Interviewer: What is the target, and where does the binder sit?

Designer: It is a ribosome-associated protein of the HPF/RaiA family, from Alphaproteobacteria. A 79-residue minibinder pairs its fourth strand with a target strand and reaches onto a neighbouring helix. All structures and binding effects here are model predictions, not experimental findings.

Interviewer: The target sequence is MFIQIHADNQIPSDNDRDTRLEEQIRQRLARFEGRITDVEVHVSDINGPRGGNADLRCSMEARINGIPPVAAIDEGNNIDRAVIGAAKKVVRAIDHQLGKLGDRKGH

The starting binder is MEVKDKLPYKNLAAYLYDDGDIAFVFRNKKDGSYRVIFMSGDTSIDEQLKFAKKQFSEYVPEEELDEFLERYREFIERR

Structure prediction before any mutation:
């Protein structure tokens, strides 16, 4: 799957961090690796220009073969927690969309 | 994880889970279109509405989506 990470201008660029975040995302989405084509990740600082203690927000959209895309948003006190939380919610969204073997949407 | 509460409205619904997660679901039975988003319950209500509006605007007429989001805000504020 292809992973794009976009961070707000207020978040310093950091290649080692982005590599680590991609690995975390791949680990969480591993069960769906063969079905997910693209993951778009947006990270922002909730406090904005006035932030004393930065809180982070992550939104994530996943494009999946054969079903509509899913999206999730989460927050954390650091970028890893926000990204991991969003990835976990993407997994929940995919499970919901698949209806756990399809039974919940039609018998 | 269990659904603790649900707010249905036309082709949309909000599901509140016991761990604080929230799902918004769109399903149009006529054409089979479907969309799911998940959000942390810790995300501010205004940001939840903004995110949902962005994600559902191509599936739902603006007036219907705005009505759902207003009903959802009232539902959350009463809890």
């Amino acid at each position: 799957m292809f992973i794009q990470i976009h961070a707000d201008n207020q978040i310093p660029s950091d290649n080692d961090r982005d590599t680590r975040l991609e690995e975390q995302i791949r680990q969480r989405l591993a069960r769906f690796e063969g079905r997910i084509t693209d993951v778009e990740v947006h990270v922002s600082d909730i406090n904005g220009p006035r932030g004393g203690n930065a809180d982070l927000r992550c939104s994530m959209e996943a494009r999946i073969n054969g079903i509509p895309p899913v999206a999730a948003i989460d927050e954390g006190n650091n970028i890893d927690r926000a990204v991991i939380g969003a990835a976990k919610k993407v997994v929940r969204a995919i499970d919901h969309q698949l209806g756990k073997l399809g039974d919940r949407k039609g018998h | 994880m269990e659904v603790k509460d649900k707010l249905p409205y036309k082709n949309l619904a909000a599901y509140l889970y016991d761990d604080g997660d929230i799902a918004f679901v769109f399903r149009n039975k006529k054409d089979g279109s479907y969309r799911v988003i998940f959000m942390s319950g810790d995300t501010s209500i205004d940001e939840q509405l903004k995110f949902a509006k962005k994600q559902f605007s191509e599936y739902v007429p603006e007036e219907e989506l705005d009505e759902f989001l207003e009903r959802y805000r009232e539902f959350i504020e009463r809890r």

Each step tests a substitution against the incumbent, the best design so far. What does Y34E do?

Designer: Predicted affinity increases, and this becomes the incumbent. On the binder's fourth strand, Y34 hydrogen-bonds to target H96 and touches Q97. Glutamate trades these for a backbone hydrogen bond to Q97 and contact with K100, while binder S33 meets target P68. An acid may suit the nearby lysine, though no salt bridge appears.

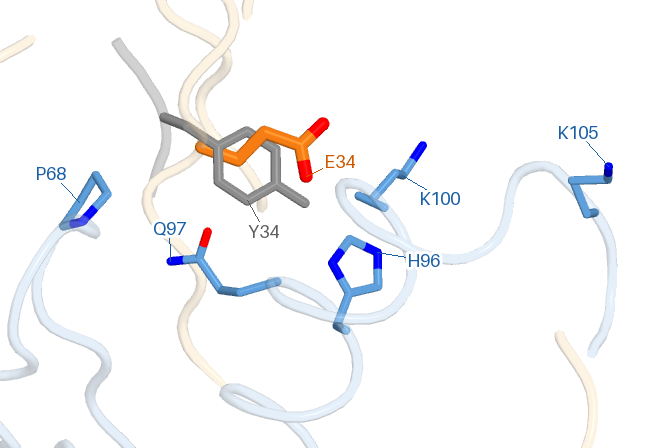
Y34E near target H96, Q97 and K100, with the old side chain gray, the new one orange and target residues blue. In every panel, a dashed line is a polar contact in that particular model; the description keeps to bonds found in a majority of the models.

Interviewer: What about Y17Q, on the binder's second strand?

Designer: It is predicted to bind more weakly. Tyrosine lies against target R92, whereas glutamine hydrogen-bonds to it. A broad ring against the arginine seems worth more than that bond, so Y17 stays.

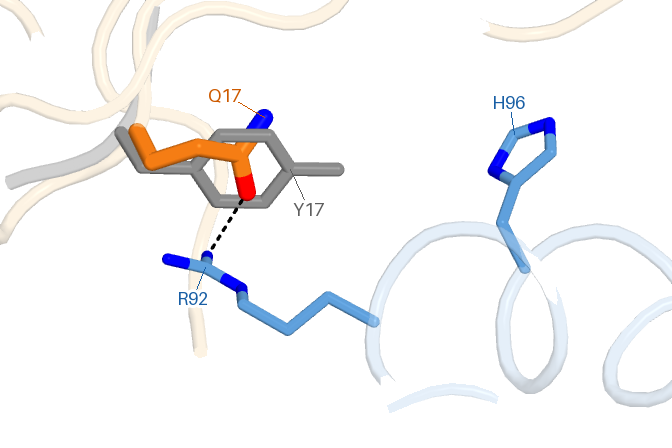
Y17Q beside target R92 and H96.

Interviewer: And F51V, in the binder's first helix?

Designer: The modelled interaction gets much weaker. Phenylalanine spans target S59, A71, A72 and I73, but valine reaches only I73. Binder R35 and I37 also lose their hold on target P69 and A71, respectively. Valine is probably too small to cover this face of the sheet.

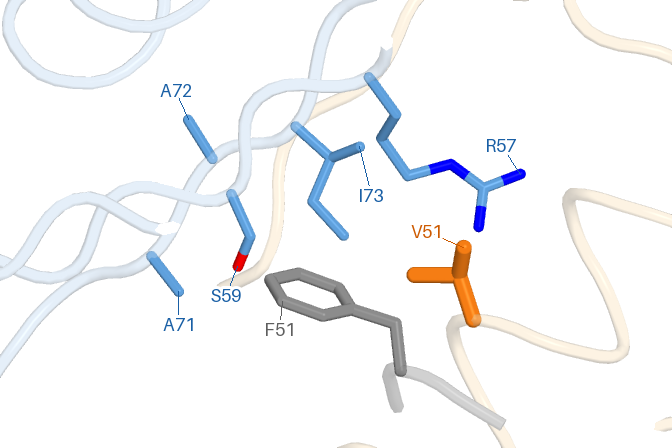
F51V with target S59, A71, A72 and I73.

Interviewer: How does Q55H fare, further along that helix?

Designer: It is predicted to be tolerated, with no gain, so the incumbent stands. Both side chains touch target A71. Binder R35 loses its hydrogen bond to the target's P69 backbone, apparently at little cost.

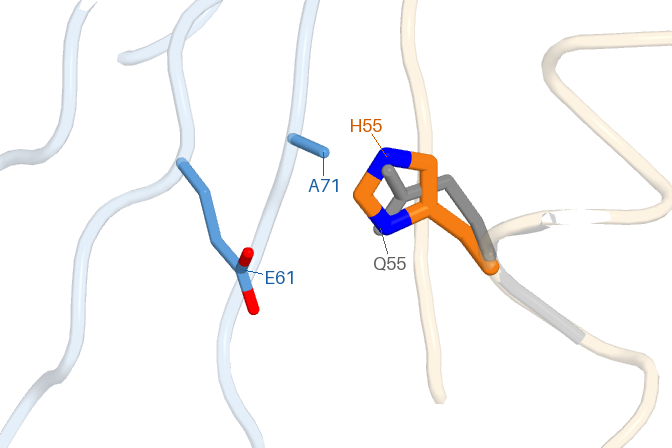
Q55H near target E61 and A71.

Interviewer: What happens with E47D, in the same helix?

Designer: Predicted affinity is essentially unchanged, and E47 remains. Aspartate is one carbon shorter, yet keeps the contact and salt bridge with target R57.

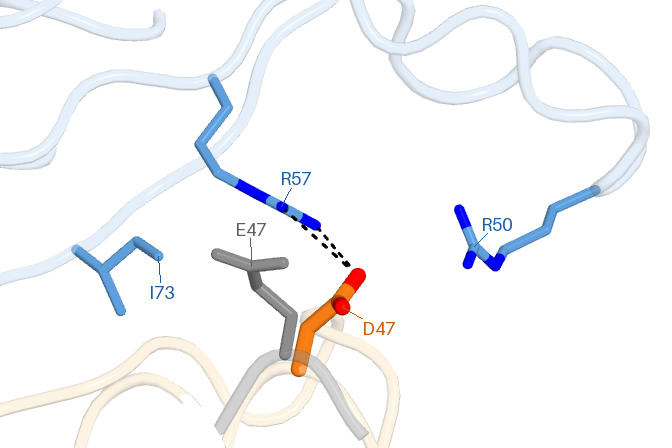
E47D with target R50, R57 and I73.

Interviewer: And D21W, on the binder's third strand?

Designer: It is predicted to be severely damaging. Aspartate forms salt bridges with target K89 and R92. Tryptophan touches both, plus K88, but cannot pair with their charges. Binder S40 also loses its backbone hydrogen bond to target I73, suggesting that the bulky ring disturbs the strand pairing too.

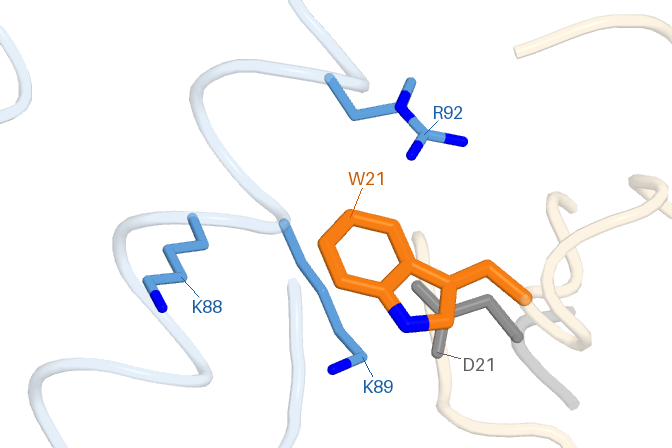
D21W beside target K88, K89 and R92.

Interviewer: What does V36F do on the fourth strand?

Designer: Predicted affinity decreases sharply. Valine nestles against A93, H96 and Q97 on the target helix. Phenylalanine keeps the backbone bond to target A71 but loses A93, so the space probably suits a smaller side chain. New links elsewhere, including a salt bridge from binder E34 to target K100, fail to compensate.

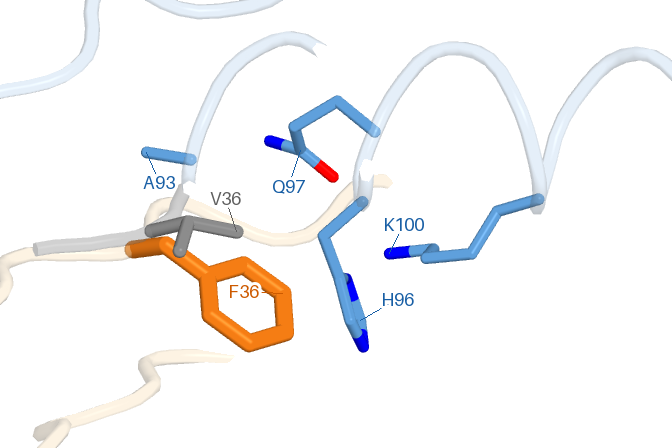
V36F against target A93, H96 and Q97.

Interviewer: And F38P, on that same strand?

Designer: It is predicted to bind far more weakly. F38 makes backbone hydrogen bonds with target A71 and I73 while its ring meets K89, R92 and A93. With proline, the binder cannot be placed reliably, so there are no new contacts to interpret. Proline lacks both the aromatic ring and a backbone NH, and either loss could matter.

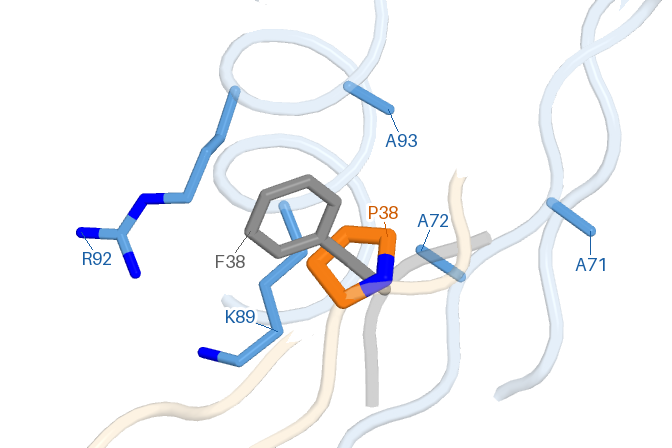
F38P with target A71, A72, K89, R92 and A93.

Interviewer: What about D42S, in the following loop?

Designer: The modelled interaction stays about as strong. Aspartate only grazes target E75, while serine hydrogen-bonds to it, as binder T43 now does too. These bonds bring no clear benefit, perhaps because water competes for them, and D42 is retained.

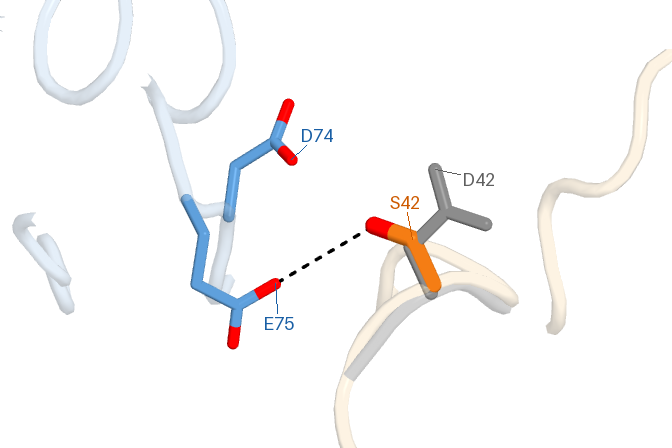
D42S near target D74 and E75.

Interviewer: How does T43V fare next door?

Designer: It is predicted to be advantageous, and joins Y34E in the incumbent. Threonine touches only target E75, while valine contacts I73, D74 and E75. Binder S40 also gains a hydrogen bond to D74. Swapping a hydroxyl for a methyl plausibly lets the loop settle against the greasy I73.

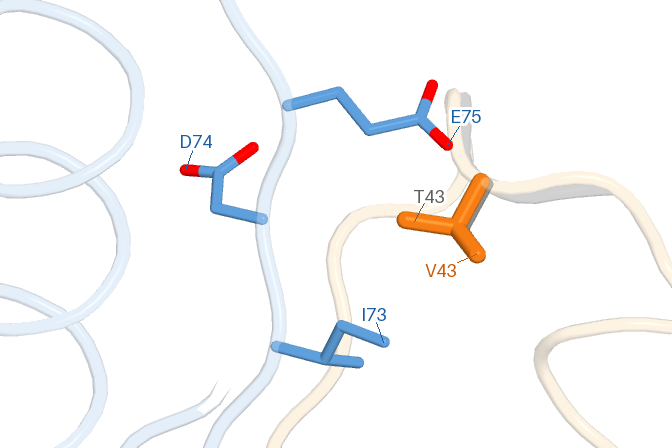
T43V beside target I73, D74 and E75.

Interviewer: And M1P, at the binder's N-terminus?

Designer: Predicted affinity holds roughly level, so M1 stays. Either residue rests against target R92. A new backbone hydrogen bond from binder G32 to target R104 makes no evident difference.

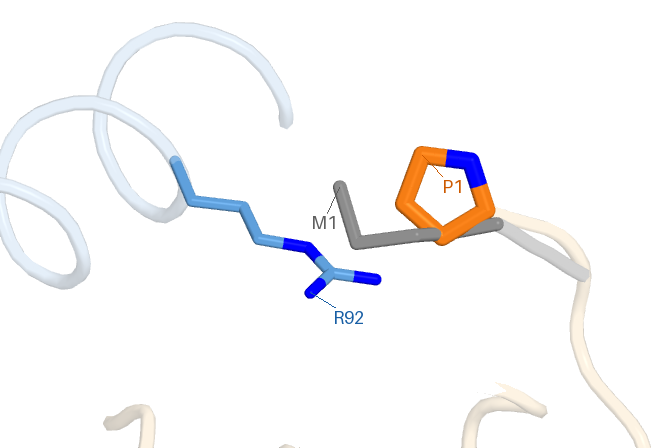
M1P next to target R92.

Interviewer: What does E47D do now that V43 is present?

Designer: Again it is predicted to be tolerated, without displacing the incumbent. The salt bridge to target R57 persists with either acid, suggesting some freedom in length.

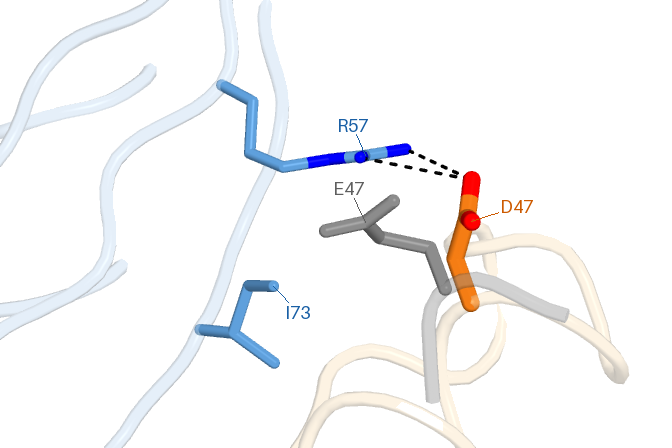
E47D with target R57 and I73.

Interviewer: What about M39Y, back on the fourth strand?

Designer: The modelled interaction gets weaker. Both residues touch target I73, but with tyrosine, binder V43 loses target D74 and binder F51 loses target A72. The rigid ring may crowd neighbours that flexible methionine accommodates. Binder R27 also approaches the like-charged target K100.

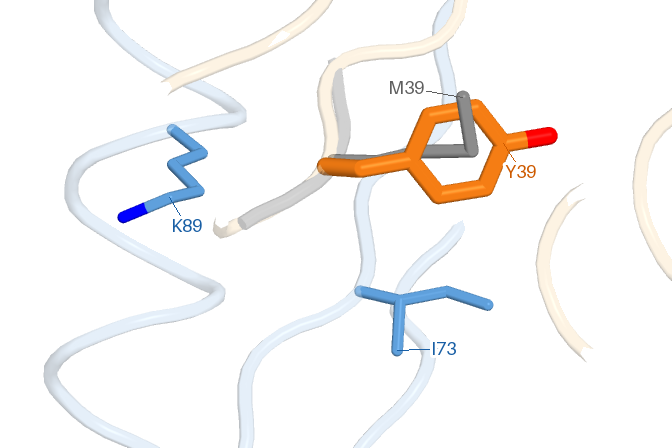
M39Y near target I73 and K89.

Interviewer: And V43I?

Designer: It is predicted to bind about as tightly, leaving V43 in place. Isoleucine keeps valine's contacts with target I73, D74 and E75, though binder S40 loses its hydrogen bond to D74. Binder R27 nears target K100 here too, so that approach alone is unlikely to explain the M39Y result.

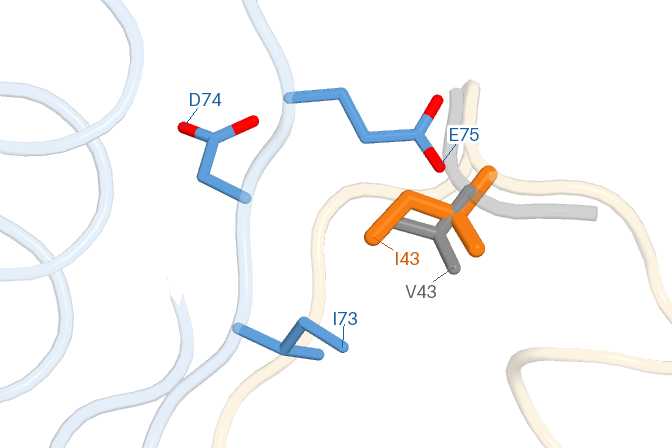
V43I beside target I73, D74 and E75.

Interviewer: What happens with V43K?

Designer: Predicted affinity decreases steeply. Lysine keeps target I73 and gains a salt bridge with E75, but loses D74. Binder M39 loses its contact with I73, S40 its backbone bond to I73, and D21 its close contact with target K89. A long, charged side chain seems to unseat a region that compact nonpolar ones fit.

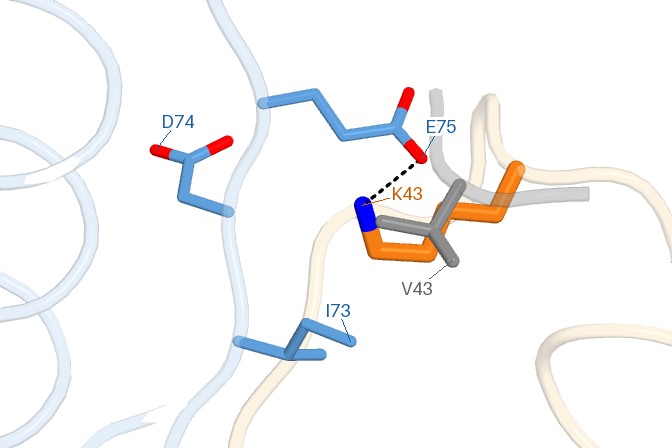
V43K with target I73, D74 and E75.

Interviewer: And F51I?

Designer: The modelled interaction gets far weaker. Like valine here, isoleucine retains only target I73 from phenylalanine's patch. Binder S40 and V43 also lose their hydrogen bond and contact with target D74, and binder Q55 leaves target A71. Hydrophobicity alone appears insufficient without the ring's reach.

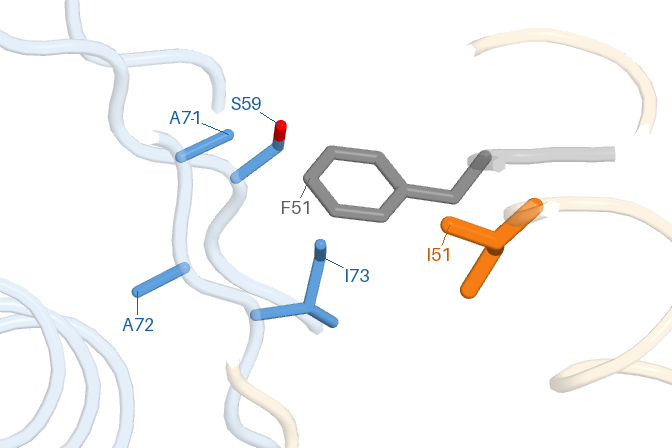
F51I with target S59, A71, A72 and I73.

Interviewer: Which design is best overall?

Designer: The one carrying Y34E+T43V. It is predicted to bind much more tightly than the start, with a confidently modelled interface.

Its sequence is MEVKDKLPYKNLAAYLYDDGDIAFVFRNKKDGSERVIFMSGDVSIDEQLKFAKKQFSEYVPEEELDEFLERYREFIERR

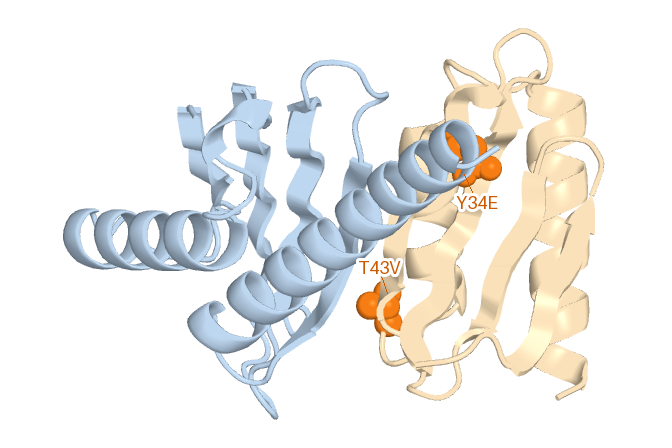
The final complex, with the target pale blue, the binder pale orange and the side chains changed by Y34E+T43V as orange spheres.

Interviewer: What does this target want from a binder?

Designer: The predictions favor a strand whose backbone pairs with target A71 and I73 through binder V36, F38 and S40. Toward the target helix, they favor a small hydrophobic residue at binder position 36, aromatic rings at 17 and 38, an acid at 21 for target K89 and R92, and glutamate over tyrosine at 34. Toward the sheet, they favor phenylalanine at 51, methionine at 39 and valine or isoleucine at 43, with either acid at 47 facing target R57. Binder positions 1, 42 and 55 accept the alternatives tried.

They disfavor proline at 38, bulky rings at 21, 36 or 39, smaller branched residues at 51 and lysine at 43. An added hydrogen bond or salt bridge does not appear to repay the loss of a close fit.